Designing a minibinder for a winged helix-turn-helix regulator

The target is a winged helix-turn-helix transcriptional regulator, or possibly one domain of it, from unclassified Candidatus Naiadarchaeales.

Target sequence: MKASELLEIIGDKYSAEILRVLHRRELNAIDIIRNTKIPPGVVYRKIHTLKNAGLIEIAGRPLTSANKRIWVFKSTIKASHIYYDGAKLKITIEKISGQKLSFED

Starting 93-residue binder: GEEEGEFSELEYAIMEVLSNYMFENDIDDVDEITEKDFEKIAKEVLEAVADETDDAEEIFDELKVAVTQFAKEGDNLEEKLELLRKLLKKAMQ

The predicted pose of the binder on its target:
Amino acid sequence: MKASELLEIIGDKYSAEILRVLHRRELNAIDIIRNTKIPPGVVYRKIHTLKNAGLIEIAGRPLTSANKRIWVFKSTIKASHIYYDGAKLKITIEKISGQKLSFED
Amino acid sequence: GEEEGEFSELEYAIMEVLSNYMFENDIDDVDEITEKDFEKIAKEVLEAVADETDDAEEIFDELKVAVTQFAKEGDNLEEKLELLRKLLKKAMQ
């Protein structure tokens, strides 16, 4: 993934709001919809994008009281550092796990 | 509250079934939902709402609201909803 593609993902207002609520709690998609008031289809697609980018992950697949498995998500990001000096775009992602990832264009 | 959110609790329950199914099957939009997918979604929706209603028309109306929320611009929503209506009635027999 290019640094510019990652920047587009984390710079998106809906994605940023989803990451914010997941920073505080592990939530399923419906809880994210309730907490953000973002249109459900948008939430669904942003979750897919964020998961594919490694910025969120599945926290678990618990059984509900209705005996159905659901997808519960959590944020993987502790911090991001964006460096841009006009010639080089570099993004470093510090994961909650302690892993650091670096993206440079 | 339960009645003052953007969607009813029934609509949220149905959206939970639909979104979870779409996640499990890597489905991006409504046009990708096949007839077999809709058969399974219909069964799961009926199970999820069994305590609330057994009215086929009410269930279809709420399911239509939910499916519409996940549609992308350009999806052939009318065709999919018509198929879903038939499958829901079949599952309730």
């Amino acid at each position: 993934m290019k640094a510019s593609e990652l920047l587009e993902i984390i710079g998106d207002k809906y994605s940023a709001e989803i990451l914010r609520v997941l920073h505080r709690r592990e939530l399923n998609a419906i809880d994210i919809i309730r907490n953000t008031k973002i249109p459900p289809g948008v939430v669904y697609r942003k979750i897919h994008t964020l998961k594919n980018a490694g910025l969120i992950e599945i926290a678990g697949r618990p059984l509900t009281s209705a005996n159905k498995r659901i997808w519960v998500f959590k944020s993987t990001i502790k911090a991001s550092h964006i460096y841009y000096d006009g010639a080089k775009l570099k993004i470093t992602i510090e994961k909650i796990s302690g892993q650091k990832l670096s993206f440079e264009d | 509250g339960e009645e003052e959110g953007e969607f009813s609790e029934l609509e949220y329950a149905i959206m939970e079934v639909l979104s979870n199914y779409m996640f499990e099957n890597d489905i991006d939009d409504v046009d990708e939902i096949t007839e077999k997918d809709f058969e399974k979604i219909a069964k799961e929706v009926l199970e999820a709402v069994a305590d609330e209603t057994d009215d086929a028309e009410e269930i279809f109306d709420e399911l239509k609201v939910a499916v519409t929320q996940f549609a992308k611009e350009g999806d052939n929503l009318e065709e999919k909803l018509e198929l879903l209506r038939k499958l829901l009635k079949k599952a309730m027999q």

The target site combines nonpolar and aromatic residues, including I30, P40, Y44, I47, W71 and F73, with basic ones such as R34, R45 and R61. All structures and binding effects here are computed, not measured. Each mutant is made from the running best, initially the starting binder.

Is my colleague right that F7Y with N20Q weakens binding?

Prediction: Yes, greatly. Binder F7 rests on target P40, and N20 hydrogen-bonds to the backbone of target R69. The mutant cannot be placed reliably, and neither mutation can be blamed alone.

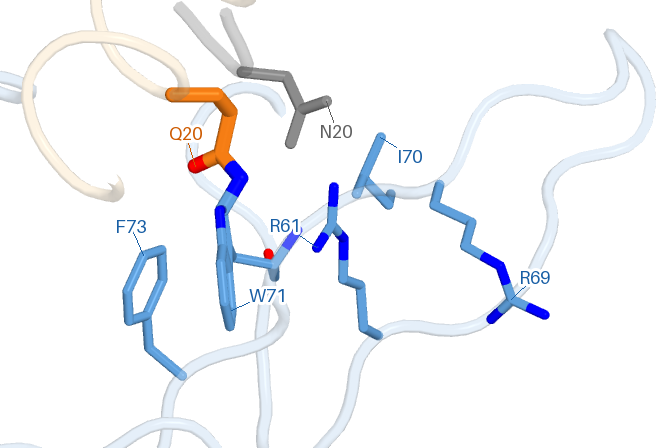
N20Q overlaid on the earlier pose near target R69, I70 and W71, with the old side chain gray, the new orange and the target blue. The close-ups each come from a single predicted structure, whose polar contacts are dashed; only those that persist from model to model count as bonds in the text.

Would D28K with K72R compromise the binder's hold?

Prediction: Unlikely; the hold tightens, giving a new running best. Binder K28 only grazes the target, while R72 still lies against target R45 despite their like charges. These contacts do not explain the gain.

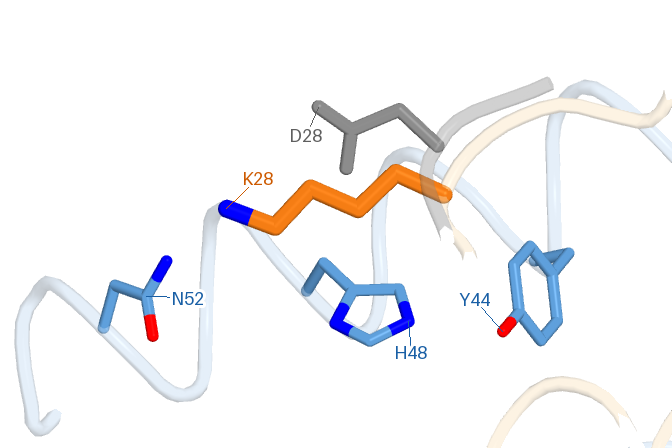
D28K near target Y44, H48 and N52.

Does E6Y with F23M sacrifice binding strength?

Prediction: Yes, heavily. Binder position 6 makes little contact, but F23 nestles among target A29, Y44, I47, H48, W71 and F73. Methionine loses A29, Y44 and W71, and the binder shifts, suggesting that this pocket prefers an aromatic ring.

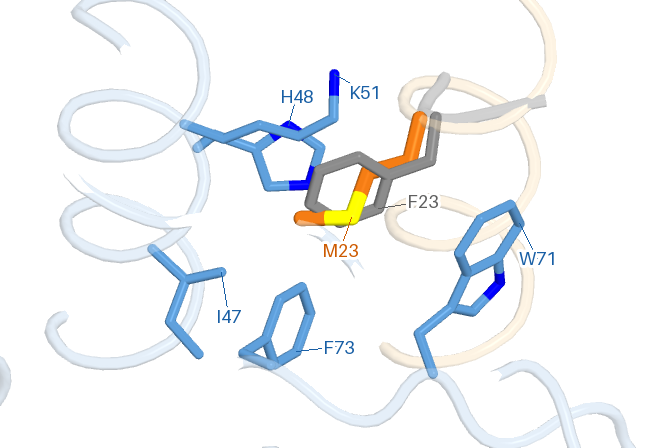
F23M near target I47, H48 and F73, with the old binder overlaid on the new pose.

Do F7Y, F23M and F70V together improve or worsen binding?

Prediction: They worsen it sharply, leaving no dependable pose. The three binder phenylalanines cover target P40, Y44 and their surroundings, but their contributions cannot be separated here.

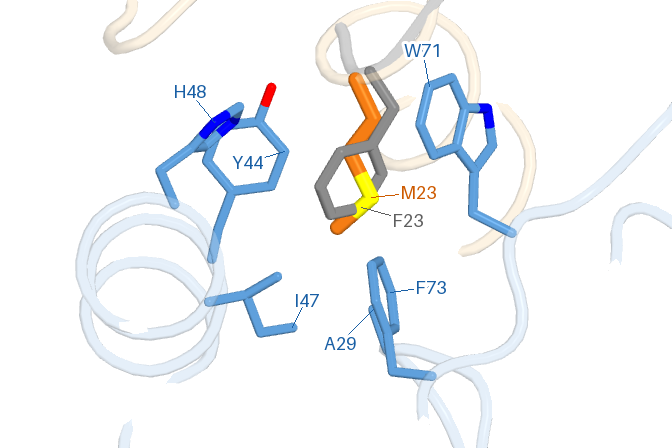
F23M overlaid on the earlier pose near target Y44, W71 and F73.

Is it true that the Y12Q, M22Q, Q69W mutant binds more poorly?

Prediction: Yes, far more poorly, with no convincing placement. Binder Y12 normally meets target I30 and R34, M22 meets target Y44, and Q69 meets target P40. Disturbing all three patches may be too much.

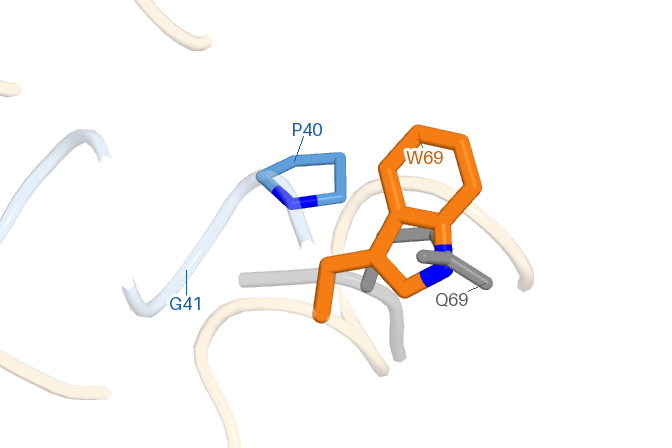
Q69W overlaid on the earlier pose near target P40 and G41.

Would Y12H with F23R loosen the hold?

Prediction: Yes, severely, and the pose becomes uncertain. Histidine offers target I30 less nonpolar surface, and arginine brings charge to the largely nonpolar pocket around binder F23. Either could be costly.

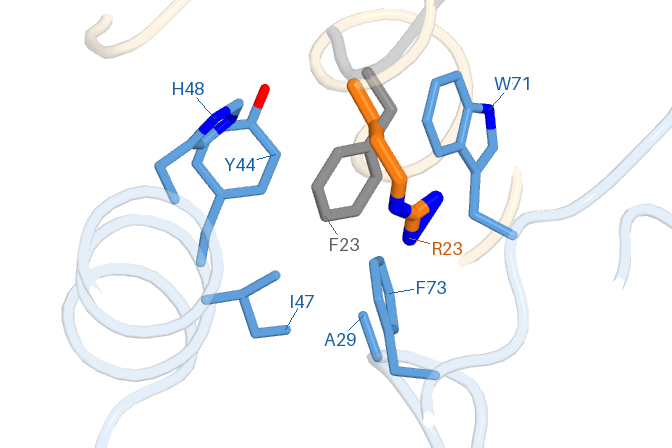
F23R overlaid on the earlier pose near target Y44, I47 and W71.

Does F70V alone sacrifice strength?

Prediction: Yes, a great deal in this binder, and no reliable pose emerges. F70, on the binder's third helix, covers target P40, G41 and Y44. The present design may depend on packing that the smaller valine cannot supply.

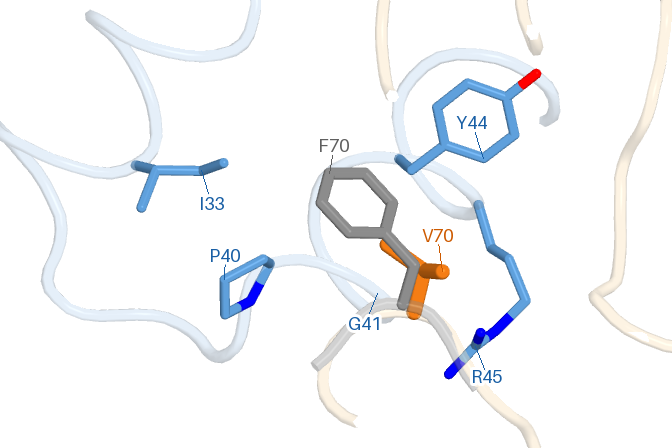
F70V overlaid on the earlier pose near target P40, G41 and Y44.

Does N20A with E44Q help or hurt binding?

Prediction: It hurts badly, and the binder moves. Alanine cannot make binder N20's hydrogen bond to the backbone of target R69, while binder position 44 only brushes target K68 either way. The lost bond is a possible cause, but it is not isolated.

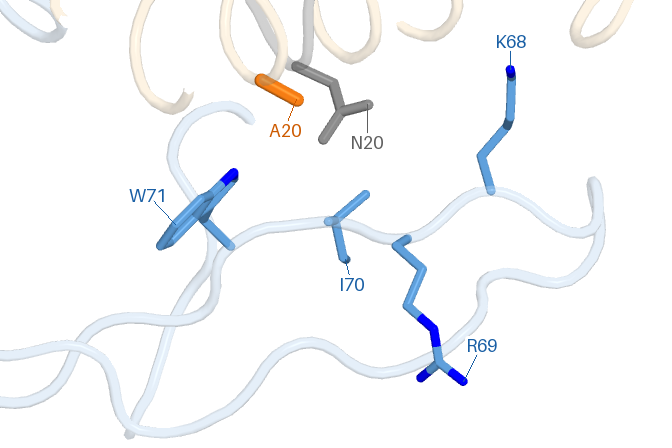
N20A near target R69 and W71.

My colleague expects Q69R, F70V and A91Y together to weaken binding. Do you agree?

Prediction: Yes, the loss is large and the pose unresolved. Binder A91 has no steady contact, whereas Q69 and F70 both meet target P40. F70V alone already harms this running best, so we learn little about the others.

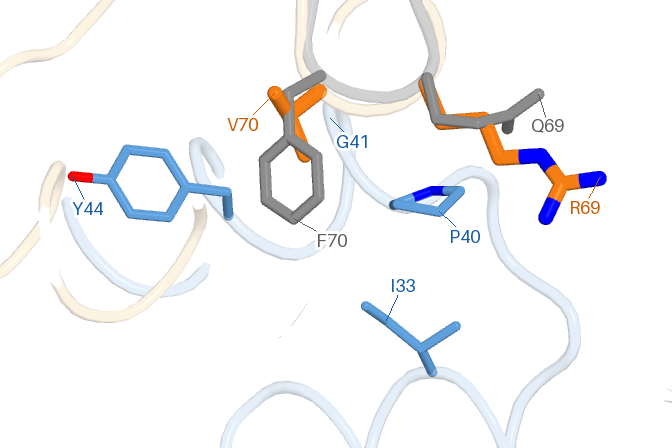
F70V and Q69R overlaid on the earlier pose near target P40, G41 and Y44.

Would E3V, S19I and K80P compromise the hold?

Prediction: Unlikely; it tightens, and all three enter the running best. On the binder's first helix, S19 scarcely reaches the target, whereas isoleucine presses against target A29 and Y44. This nonpolar packing plausibly helps, though binder V3 and P80, without steady contacts, could contribute indirectly.

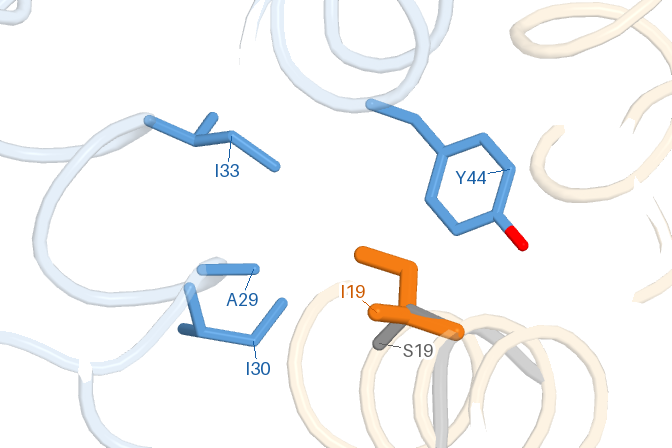
S19I near target A29, I30 and Y44.

Does K28I cost binding strength?

Prediction: No, strength is about the same, and the running best keeps lysine. Both side chains lean on target H48, suggesting that this loop contact needs no charge.

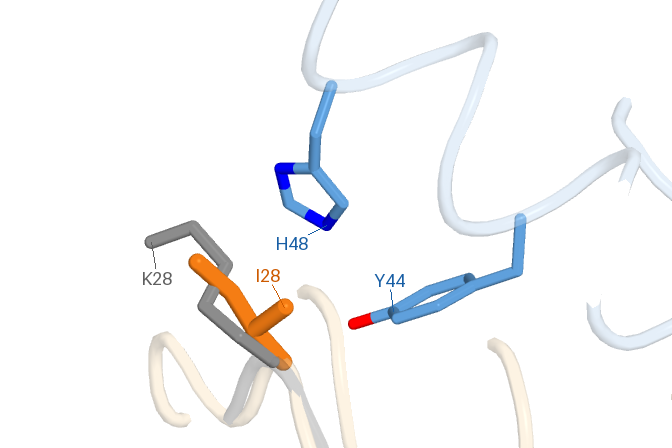
K28I near target Y44 and H48.

Can you tell whether Y12R improves or worsens binding?

Prediction: It worsens it. Binder Y12 lies across target I30 and R34, whereas arginine only skims I30, and binder E9 loses its salt bridge to R34. Removing the ring and placing positive charge near a target arginine probably both matter.

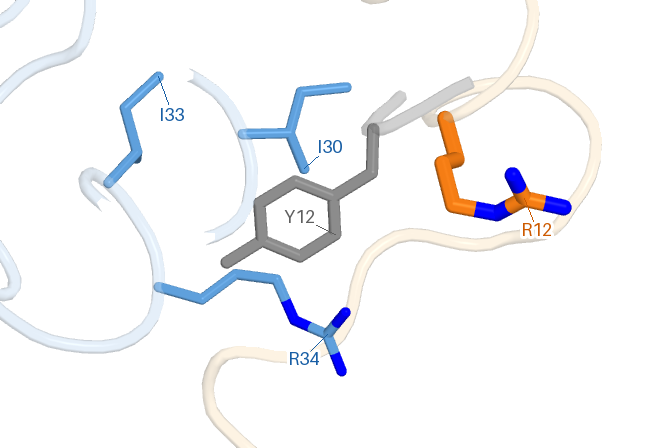
Y12R near target I30, I33 and R34.

Is my colleague right that E9W, Y12I and M22W make a weaker binder?

Prediction: Yes, much weaker. Binder W9 cannot form the salt bridge to target R34, and I12 gives up most of tyrosine's packing. Binder W22 keeps methionine's contacts with target Y44, so suspicion falls mainly on the other two mutations.

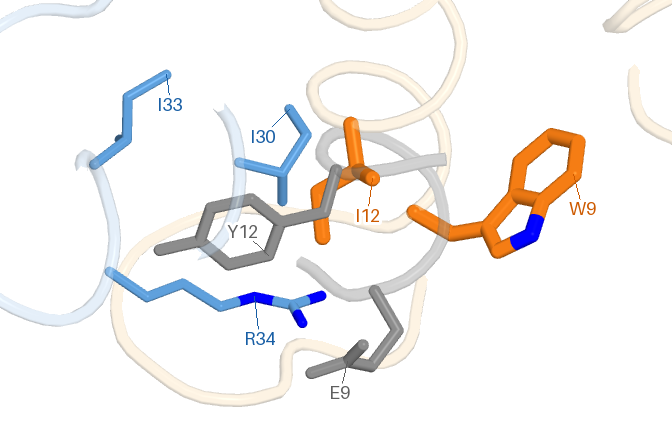
Y12I and E9W near target I30 and R34.

Would F70V compromise the hold of the current running best?

Prediction: Unlikely; the hold now tightens, and this mutant becomes the running best. Valine keeps the backbone hydrogen bond to target R45 but gives up packing against target P40, G41 and Y44, so the contacts do not explain the gain. The same mutation was very harmful before E3V, S19I and K80P arrived. Perhaps binder I19, which also meets target Y44, makes the ring dispensable.

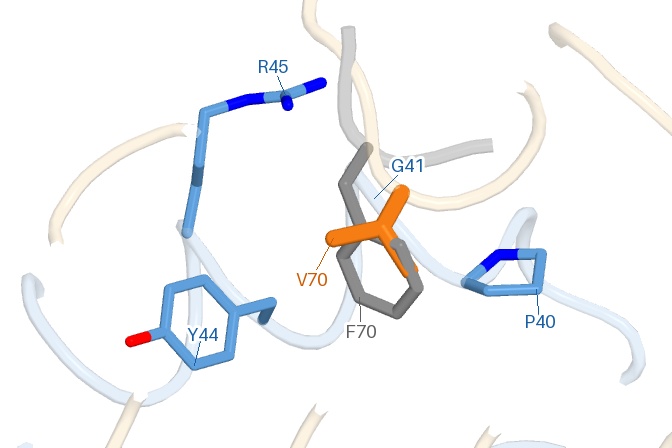
F70V near target P40, G41, Y44 and R45.

Does V3I with F7Y sacrifice strength?

Prediction: No, strength is preserved, though neither mutation is kept. Binder position 3 hardly engages the target, and Y7 rests on target P40 as phenylalanine does. The added hydroxyl appears tolerable here.

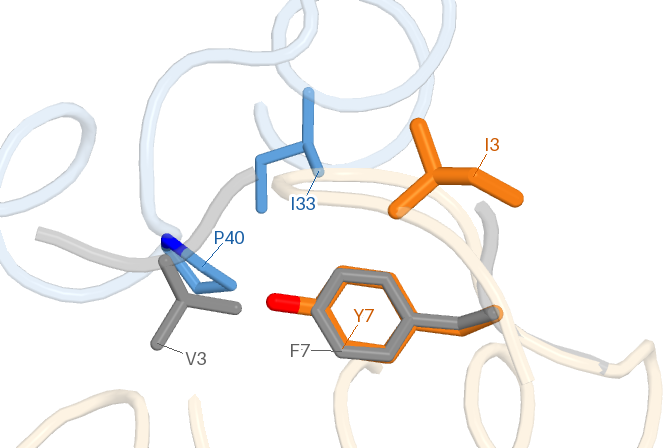
V3I and F7Y with target I33 and P40, the old binder overlaid on the new pose.

Do E9M, N20Q and M22S improve or worsen binding?

Prediction: They worsen it greatly. Binder Q20 and S22 gain hydrogen bonds to target W71's backbone and H48, respectively, but the salt bridge to target R34 disappears. The pose shifts, and binder F23 and I27 lose their contacts with target Y44. The new bonds apparently cannot repay those losses.

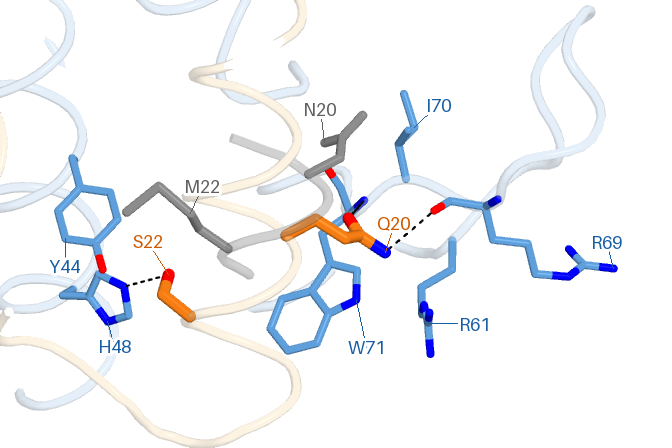
N20Q and M22S near target Y44, H48 and W71.

Is it true that the F7L mutant binds more poorly?

Prediction: Yes. Binder F7 sits against target P40, but leucine finds no steady contact. Aromatic rings often stack well on proline, and tyrosine keeps this contact, so nonpolar character alone seems insufficient.

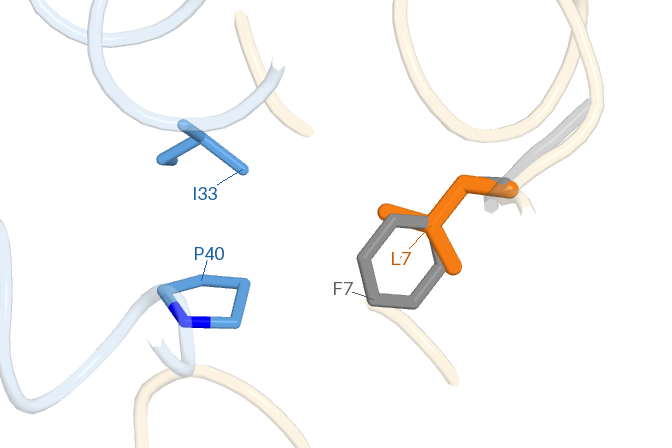
F7L near target I33 and P40.

Would Q69M weaken the hold?

Prediction: Unlikely; it stays about the same, and the mutation is not kept. Both residues touch target P40, and the hydrogen bond to target G41 runs between backbones, which probably makes glutamine's amide unnecessary.

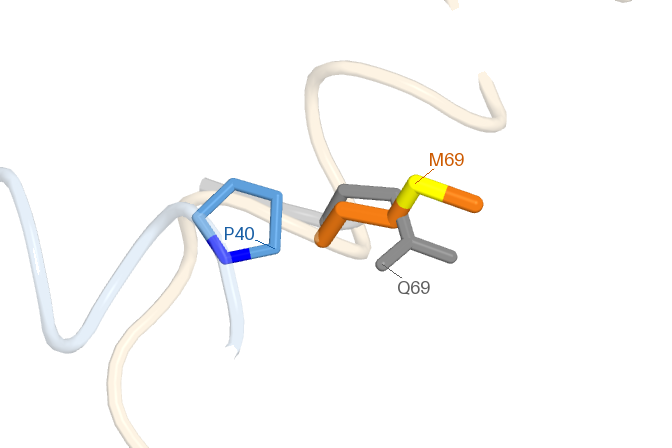
Q69M near target P40.

Does E16Q sacrifice binding strength?

Prediction: No, strength is comparable, and the running best is unchanged. Glutamine stays against target I30, adds contact with target I70 and hydrogen-bonds to target N28. That bond may simply replace one with water, bringing little net benefit.

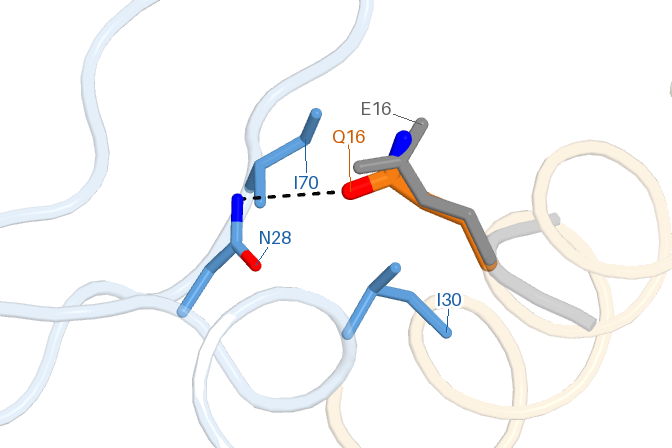
E16Q near target N28, I30 and I70.

The overall best design carries E3V, S19I, D28K, F70V, K72R and K80P. It is predicted to bind far better than the start, with a confidently modelled interface.

Final sequence: GEVEGEFSELEYAIMEVLINYMFENDIKDVDEITEKDFEKIAKEVLEAVADETDDAEEIFDELKVAVTQVAREGDNLEEPLELLRKLLKKAMQ

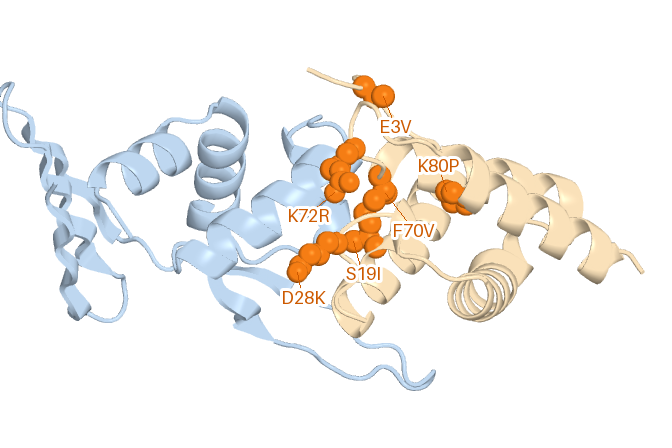
The final complex, with the target pale blue, the binder pale orange and the side chains that differ from the start as orange spheres.

The predictions favor a binder whose first helix carries most of the interface. Binder F23 fills the pocket formed by target Y44, I47, H48, W71 and F73, while nonpolar I19 and M22 also meet target Y44. Aromatic binder Y12 covers target I30 and R34, and an aromatic ring at binder loop position 7 joins M15 against target P40. Acidic binder E9 and E24 pair with target R34 and R61, respectively.

Binder positions 22, 27, 69 and 70 add backbone hydrogen bonds. Position 69 accepts glutamine or methionine, and valine is favored at 70 only in the later background, so a mutation deserves retesting when its surroundings change. The predictions argue against arginine at binder position 12, leucine at 7, and combinations that remove F23 or the E9 salt bridge, even when they offer new hydrogen bonds.